A nanobody against an HTH MarR-type protein from Roseobacteraceae

How does a binder grip a surface where greasy side chains lie among histidines, amides and exposed backbone? Burying nonpolar groups is usually rewarding, but each polar group covered along the way loses its water and needs a new partner. This site, on an HTH MarR-type domain-containing protein from Roseobacteraceae, posed that problem to a nanobody. All structures and outcomes here came from prediction, and no affinity was measured.

Target sequence: MSGGAHQTMLLHHLGNTCKTIEVLTEDLGLDRRQISNAATALIRKDYLERVELGCFQLTEFGRAAAQRGEQITSGPNGAHEKLRRALPNTLRQRAWSAIRIQRRFTVQDILTAAATGAEVSAHNNLQRYFKALCDGGVLRRLPKRQAGSAPTSNGFAQYTLVRDLGHIAPSYRAKAGSLIDHNTGEEIAA

Starting nanobody: QVQLVESGGGLVQAGGSLRLSCAASGFTSSNYLTWWYRQAPGKEREWVAAIAWNSGTTWYADSVKGRFTISRDNAKNTVYLQMNSLKPEDTAVYYCNVLEIGTGYDNPPYWGQGTQVTVSA

This is the structural model for those sequences.
Amino acid sequence: MSGGAHQTMLLHHLGNTCKTIEVLTEDLGLDRRQISNAATALIRKDYLERVELGCFQLTEFGRAAAQRGEQITSGPNGAHEKLRRALPNTLRQRAWSAIRIQRRFTVQDILTAAATGAEVSAHNNLQRYFKALCDGGVLRRLPKRQAGSAPTSNGFAQYTLVRDLGHIAPSYRAKAGSLIDHNTGEEIAA
Amino acid sequence: QVQLVESGGGLVQAGGSLRLSCAASGFTSSNYLTWWYRQAPGKEREWVAAIAWNSGTTWYADSVKGRFTISRDNAKNTVYLQMNSLKPEDTAVYYCNVLEIGTGYDNPPYWGQGTQVTVSA
């Protein structure tokens, strides 16, 4: 039985919806046993949960796994492996986590907290991310700059967090001009 | 428009071979999970095989493992199902499905119209 295929189908189908086993059998063309087995395996990974109405929905970790294009592949029995719940290990996810803690910050404050030193162009990456977050109303640029230390410094732009979307960093889709809130599935015009 | 076109079905004697094709067009991304299912009259749908978007990972139902091979030609955006050592119980309408990866939203798969495979004893 190719349980990895069925788990992968389920993981990438749901998005931000909650669906019953009956709906999932129709949507994916799988029988009830195949859906049940796939759902059970995803629940063990903490990618999926069953809510009181008897439907299945992705957890915040399941939505993150879907966003990064995870394939559920066979390996040693996954039922014996502890599920590891980790936020994406990306510059923007680490930056978002720091933003939620600091409340008011400059790009340099977040860069210091988030960069590992292995990134190419981390400063430019975060500047673009902050712009997208501001355009979406998630951050706001403050009118007063933070003073710089050099005599010729113009200071540094300051930002504040306006909407705390949750643990998972929003993604920016440049072609669509939108942010994706992976904690709720909301698309935010930016 | 997203479109799936199955082809390659037909009548074949037991022990014979057929190759089904599923050509996809109208997608804005090259990242698709593709699978086949089949349905014989009066029976439930049966998932048969799947192939990941990078052509590296394939999966098979136990009933067809060792006899069927799924493959992908990314240049043609086409998935193939090579069916060898066919048996009468393989007789069914075969449907291909695709699921776009990385959308993050409600993502219903696209369904083909089906192609008939008939295996005579």

Residues are numbered sequentially along each chain, not by an antibody scheme. At the outset, the nanobody's Leu33, Trp35, Trp47, Trp59 and Leu99 covered the target's N-terminal helix, around Ala5, Met9 and His12. Its CDR3 loop reached on toward the target's Thr17 and Lys19. Each mutant was built on the current lead, the best design up to that point, and compared with it.

Ala52Val, in CDR2, scored above the starting design and became the current lead. Alanine had only grazed the target's Gln71, whereas valine packed against it. The added methyl groups probably filled spare room, outweighing the loss of packing between the binder's Asn107 and the target's His13.

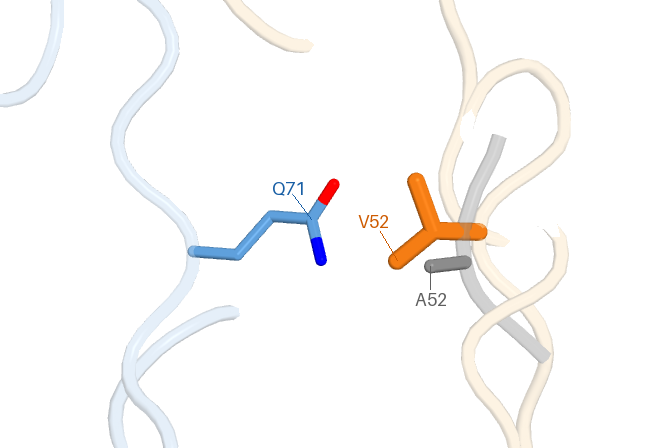
Ala52Val beside the target's Gln71, with the old side chain in gray, the new one in orange and target residues in blue. Only one of the repeated predictions is pictured each time, with dashes for its possible hydrogen bonds; some don't hold up in repeat predictions, and the text doesn't count them.

Val52Thr/Pro108Leu was disfavored by the calculation. Threonine kept the packing on the target's Gln71 and added a hydrogen bond, while Leu108 in CDR3 reached the target's Asp27. Elsewhere, the binder's Trp35 and Arg45 lost their bonds to the target backbone at Leu28 and Thr25, which may have cost more than the new contacts repaid.

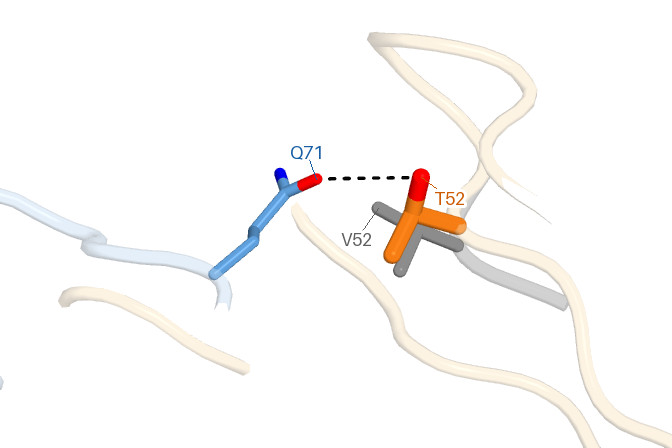
Val52Thr and the target's Gln71.

Ile101Arg, in CDR3, scored far below the current lead. Isoleucine had rested against the target's His12, but the mutant yielded no reliable model of the complex. A long, charged side chain may be hard to accommodate there.

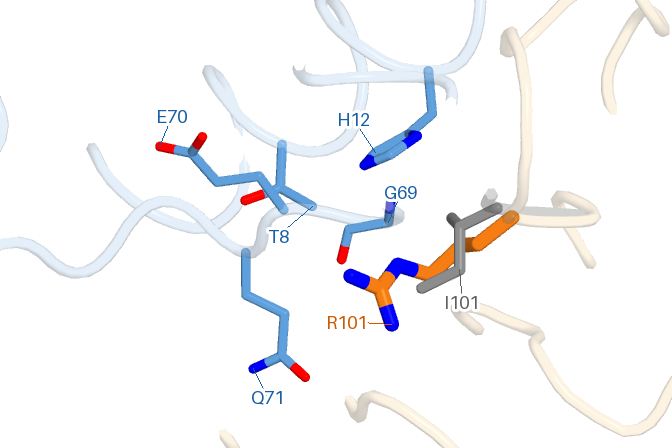
Ile101Arg overlaid on the earlier pose, near the target's Thr8, His12 and Gly69.

With Leu33Glu/Leu99Tyr, computed binding fell sharply, and the nanobody could not be placed with confidence. Leu33 in CDR1 had covered the target's Thr8 and Met9, and Leu99 in CDR3 had covered Met9, His12 and His13. Either a buried charge or an oversized ring could have been responsible.

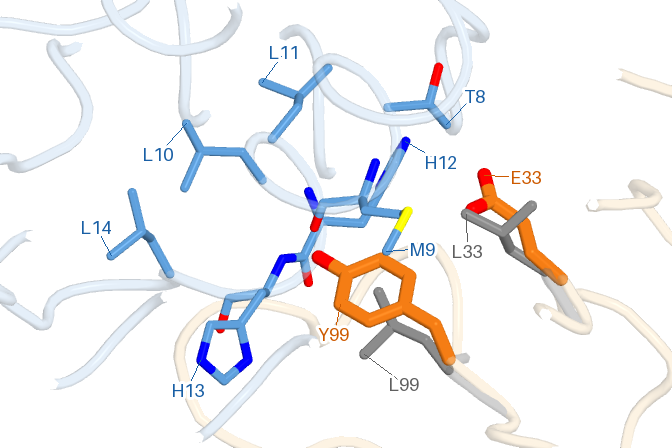
Leu33Glu/Leu99Tyr overlaid on the earlier pose, along the target's Thr8 to Leu14.

Glu100Lys/Gly104Ile was favored by the calculation, and both CDR3 substitutions were carried forward. Residue 100 remained at the fringe of the target's His12. Ile104, however, packed on the target's Gln67 and made a backbone hydrogen bond with Asn16, where glycine had hardly made contact. The binder's Gly102 and Asp106 also gained backbone bonds to the target's His12 and Asn16, respectively, suggesting a better seated loop.

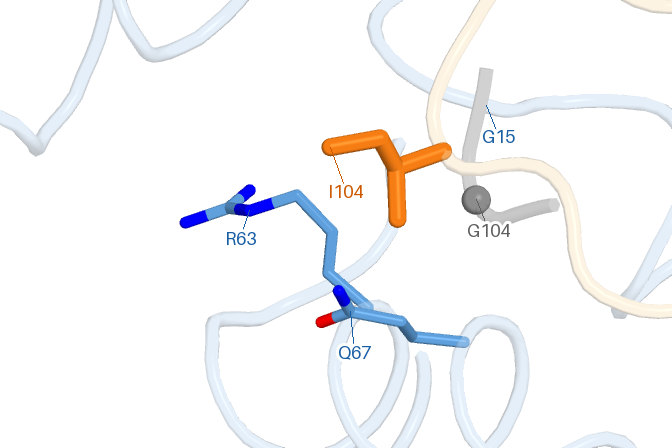
Gly104Ile near the target's Gly15, Arg63 and Gln67, with the old binder overlaid on the new pose.

Leu33Tyr/Thr57Ser was expected to be a weaker binder than the current lead. Tyrosine kept leucine's contacts with the target's Thr8 and Met9 and bonded to the backbone of Ala5. In CDR2, Ser57 formed a hydrogen bond to the target's Gln71, which threonine had only brushed. These gains leave the decline unexplained.

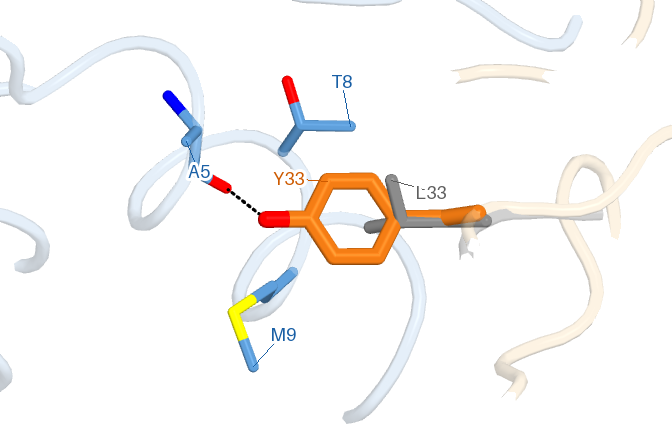
Leu33Tyr against the target's Ala5, Thr8 and Met9.

Leu99Phe sent computed binding steeply down. The ring touched the same target residues as leucine: Met9, His12 and His13. Yet the binder's Leu33 came off the target's Thr8, and both Ile104 and Asp106 lost their backbone bonds to the target's Asn16. The larger side chain seems to have nudged its neighbors out of place.

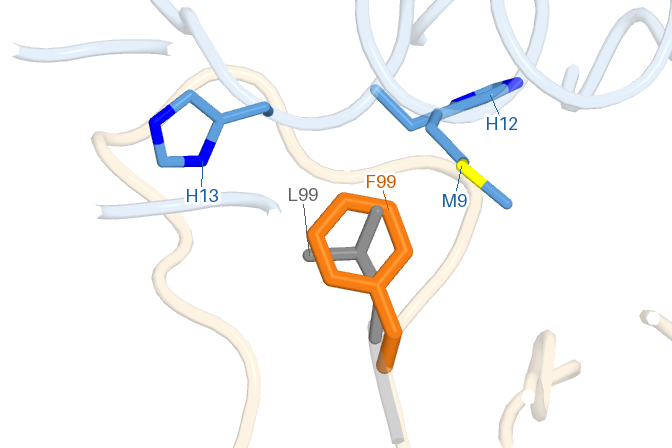
Leu99Phe against the target's Met9, His12 and His13.

Trp35Ile/Leu99Tyr was strongly disfavored and gave no dependable pose. Trp35 in CDR1 had packed on the target's Met9 and Leu28 and bonded to the Leu28 backbone, which an isoleucine side chain cannot do. Since position 99 again received an aromatic ring, the cost of removing tryptophan could not be separated out.

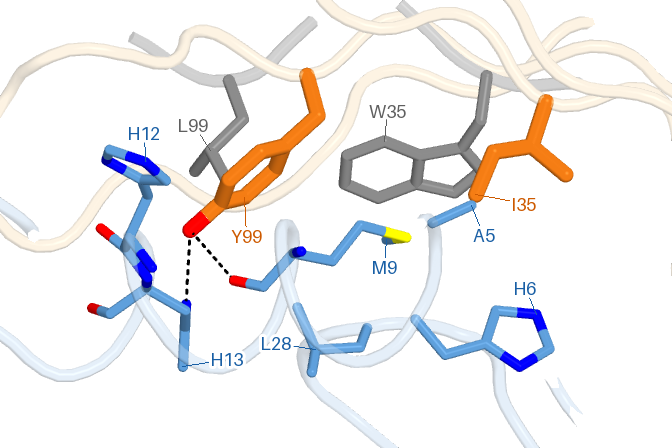
Trp35Ile/Leu99Tyr among the target's Met9, His12, His13 and Leu28.

Ile104Gly scored below the current lead. Packing on the target's Gln67 disappeared, as did the backbone bonds from binder residues 104 and 106 to the target's Asn16. Because Lys100 stayed in place, this reversal showed that isoleucine contributed in its own right, perhaps by both covering Gln67 and restraining the loop.

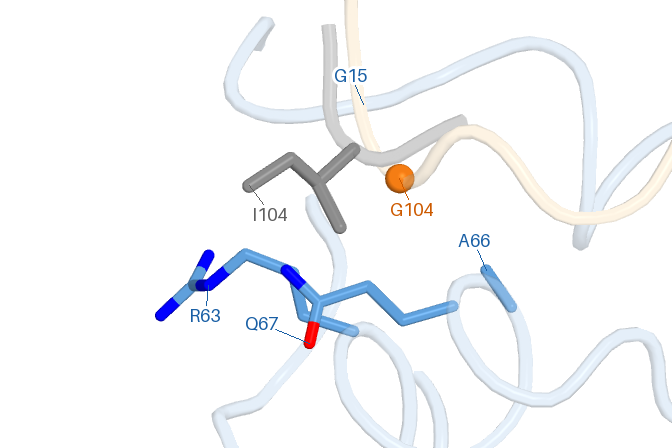
Ile104Gly near the target's Gly15, Arg63, Ala66 and Gln67.

Ile101Gln was expected to be a much weaker binder. In the current lead, isoleucine spanned the target's His12 and Gly69. Glutamine kept only His12, and the binder's Asp106 let go of the target's Asn16. Together with the arginine result, this suggested a preference for a compact, nonpolar side chain.

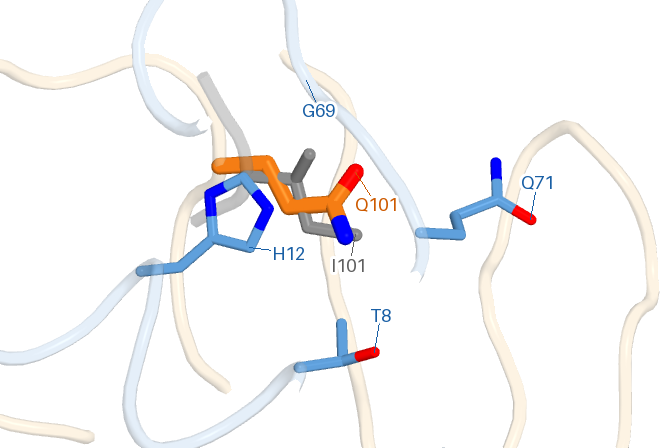
Ile101Gln near the target's Thr8, His12, Gly69 and Gln71.

For Tyr105Pro, in CDR3, computed binding dropped a long way. Tyrosine had made only glancing contact, while the proline mutant packed on the target's Asn16 and gained backbone bonding in the Gly15 and Asn16 stretch. However, the binder's Asp106 lost its own bond to Asn16, and Trp47 left the target's Met9. Proline's rigid ring may have forced an unsuitable loop shape.

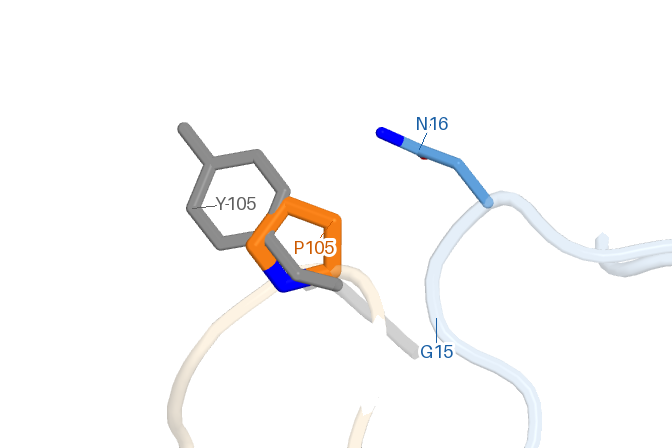
Tyr105Pro beside the target's Gly15 and Asn16, with the old binder overlaid on the new pose.

The calculation disfavored Ile104Gln/Pro108Gly. Gln104 packed on the target's Arg63 and bonded to its backbone, giving up Gln67 and Asn16, while Gly108 gained a backbone bond to the target's His13. The binder's Gly102 lost its bond to the target's His12, and Asp106 lost its hold on Asn16 and Thr17. The loop apparently settled into a poorer arrangement, through either substitution or both.

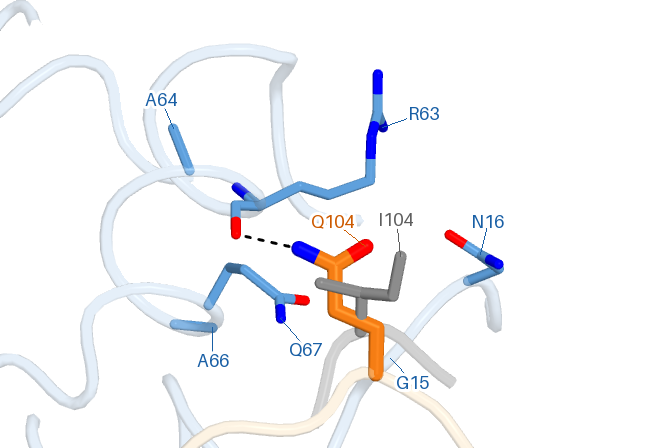
Ile104Gln near the target's Asn16, Arg63 and Gln67.

Gly102Phe, in CDR3, scored far below the current lead. Glycine's backbone had bonded to the target's His12 and Ala66. Phenylalanine traded those bonds for packing on the target's Arg68 and Gly69, and the binder's Ile101 lost Gly69. The close backbone approach probably depended on having no side chain here.

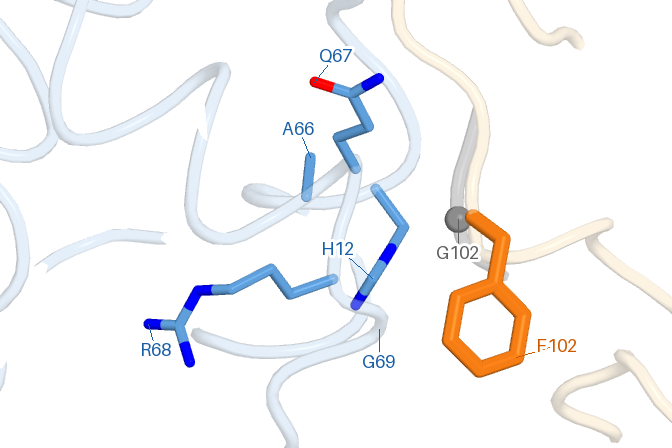
Gly102Phe among the target's His12 and Ala66 to Gly69.

Lys100Tyr left computed binding essentially unchanged, and lysine was kept. Both side chains merely skimmed the target's His12, consistent with a tolerant position, although the binder's Leu33 did lose contact with the target's Thr8.

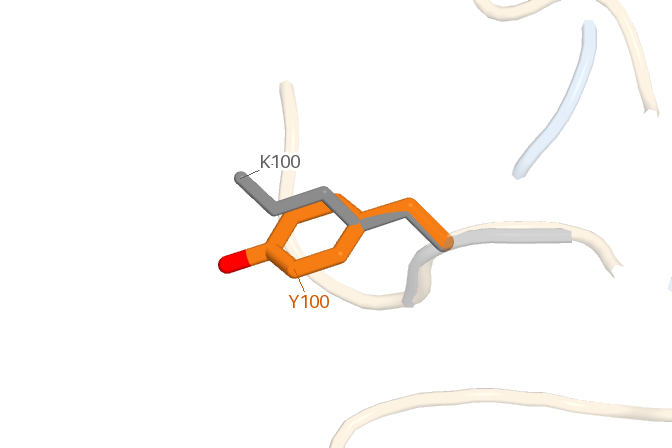
Lys100Tyr, with no target residue near enough to be drawn.

Leu33Ile/Ile101Pro was heavily disfavored, with no trustworthy model of the complex. The original residues had covered the target's Thr8 and Met9, and His12 and Gly69, respectively. Both replacements were nonpolar, so shape or backbone geometry was the likelier problem, though neither could be singled out.

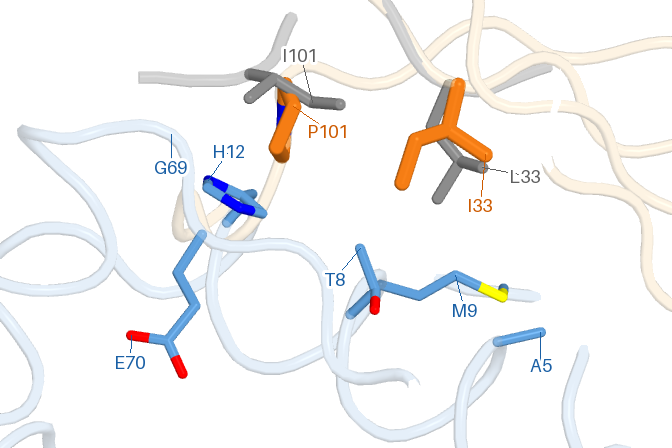
Leu33Ile/Ile101Pro overlaid on the earlier pose, near the target's Thr8, Met9, His12 and Gly69.

Ile101Thr/Tyr105Arg was expected to bind far more weakly. Like glutamine, Thr101 held the target's His12 but not Gly69, and the bond from the binder's Asp106 to the target's Asn16 vanished. Arg105 stayed as peripheral as tyrosine. The resemblance pointed to position 101, without clearing the arginine.

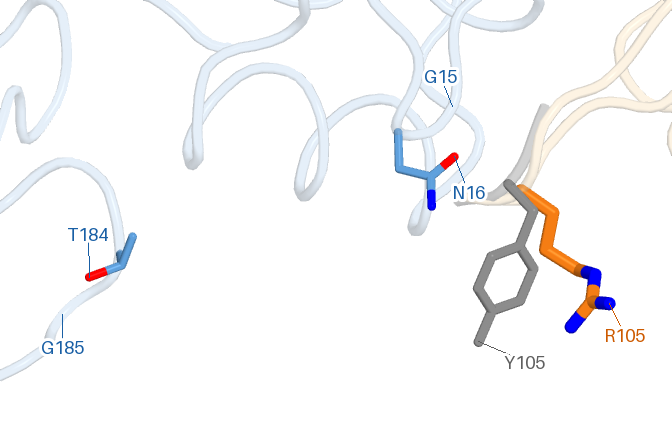
Tyr105Arg near the target's Gly15, Asn16, Thr184 and Gly185.

Asp106Leu, in CDR3, brought a large fall in computed binding. Leucine still packed on the target's Thr17, but the salt bridge to Lys19 and the backbone bond to Asn16 were gone. As the two side chains are similar in shape, the missing negative charge was the likely cause.

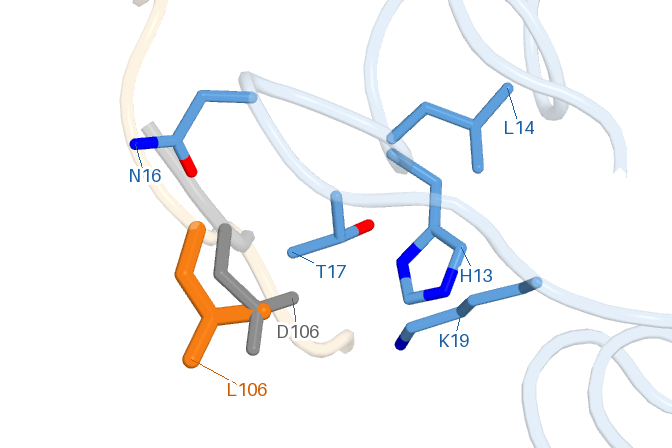
Asp106Leu near the target's Asn16, Thr17 and Lys19.

Leu33Thr/Tyr105Thr scored far below the current lead. Thr33 made no consistent contact where leucine had covered the target's Thr8 and Met9, and Thr105 remained marginal. The binder's Leu99 also slipped off the target's His12 and His13, and Arg45 lost its bond to the target's Thr25. A shorter residue 33 may have loosened the grip on the helix, though this was not tested alone.

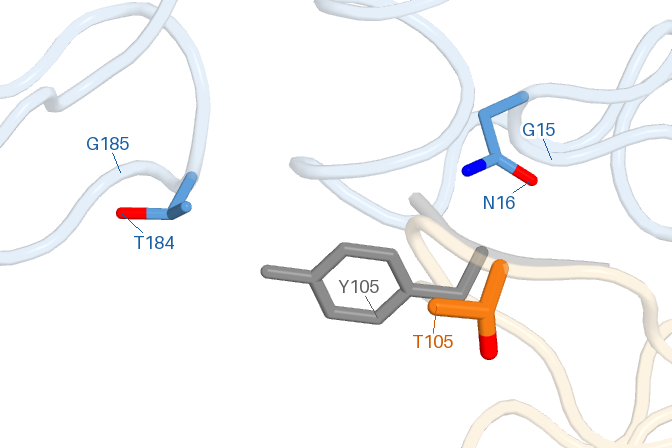
Tyr105Thr near the target's Gly15, Asn16, Thr184 and Gly185.

The best design overall was Ala52Val/Glu100Lys/Gly104Ile. It scored far above the starting nanobody, and its interface was predicted with confidence.

Final nanobody: QVQLVESGGGLVQAGGSLRLSCAASGFTSSNYLTWWYRQAPGKEREWVAAIVWNSGTTWYADSVKGRFTISRDNAKNTVYLQMNSLKPEDTAVYYCNVLKIGTIYDNPPYWGQGTQVTVSA

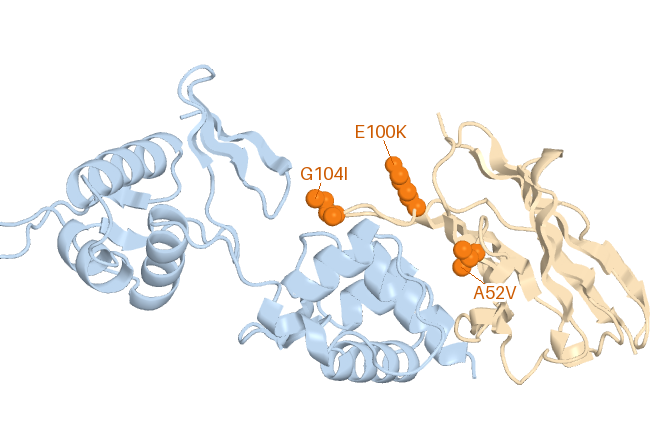
The final complex, with the target in pale blue, the binder in pale orange and side chains that differ from the start as orange spheres.

For this target, the predictions favored a closely fitted nonpolar core over the N-terminal helix. Leu99 lay on the target's Met9, His12 and His13, and Ile101 bridged His12 and Gly69. The binder's Leu33 and Trp35 also covered Met9, though they were only ever changed alongside other residues. Trp47, Trp59 and Arg45 supplied further contacts but were never varied. At the edges, the calculation preferred branched nonpolar side chains, with Val52 on the target's Gln71 and Ile104 on its Gln67.

The favored polar contacts came largely from CDR3. The binder needed glycine at 102 for the modelled backbone bonds to the target's His12 and Ala66, and aspartate at 106 to pair with Lys19, while the unvaried Asn107 bonded to His12 and His13. Position 100 had room for variety. The predictions argued against aromatic rings at 99 or 102, polar residues at 101, proline at 105 and removing the charge at 106. They also counseled caution over any new contact that disturbs the loop's backbone bonds to the target's Asn16, which many disfavored mutants lost.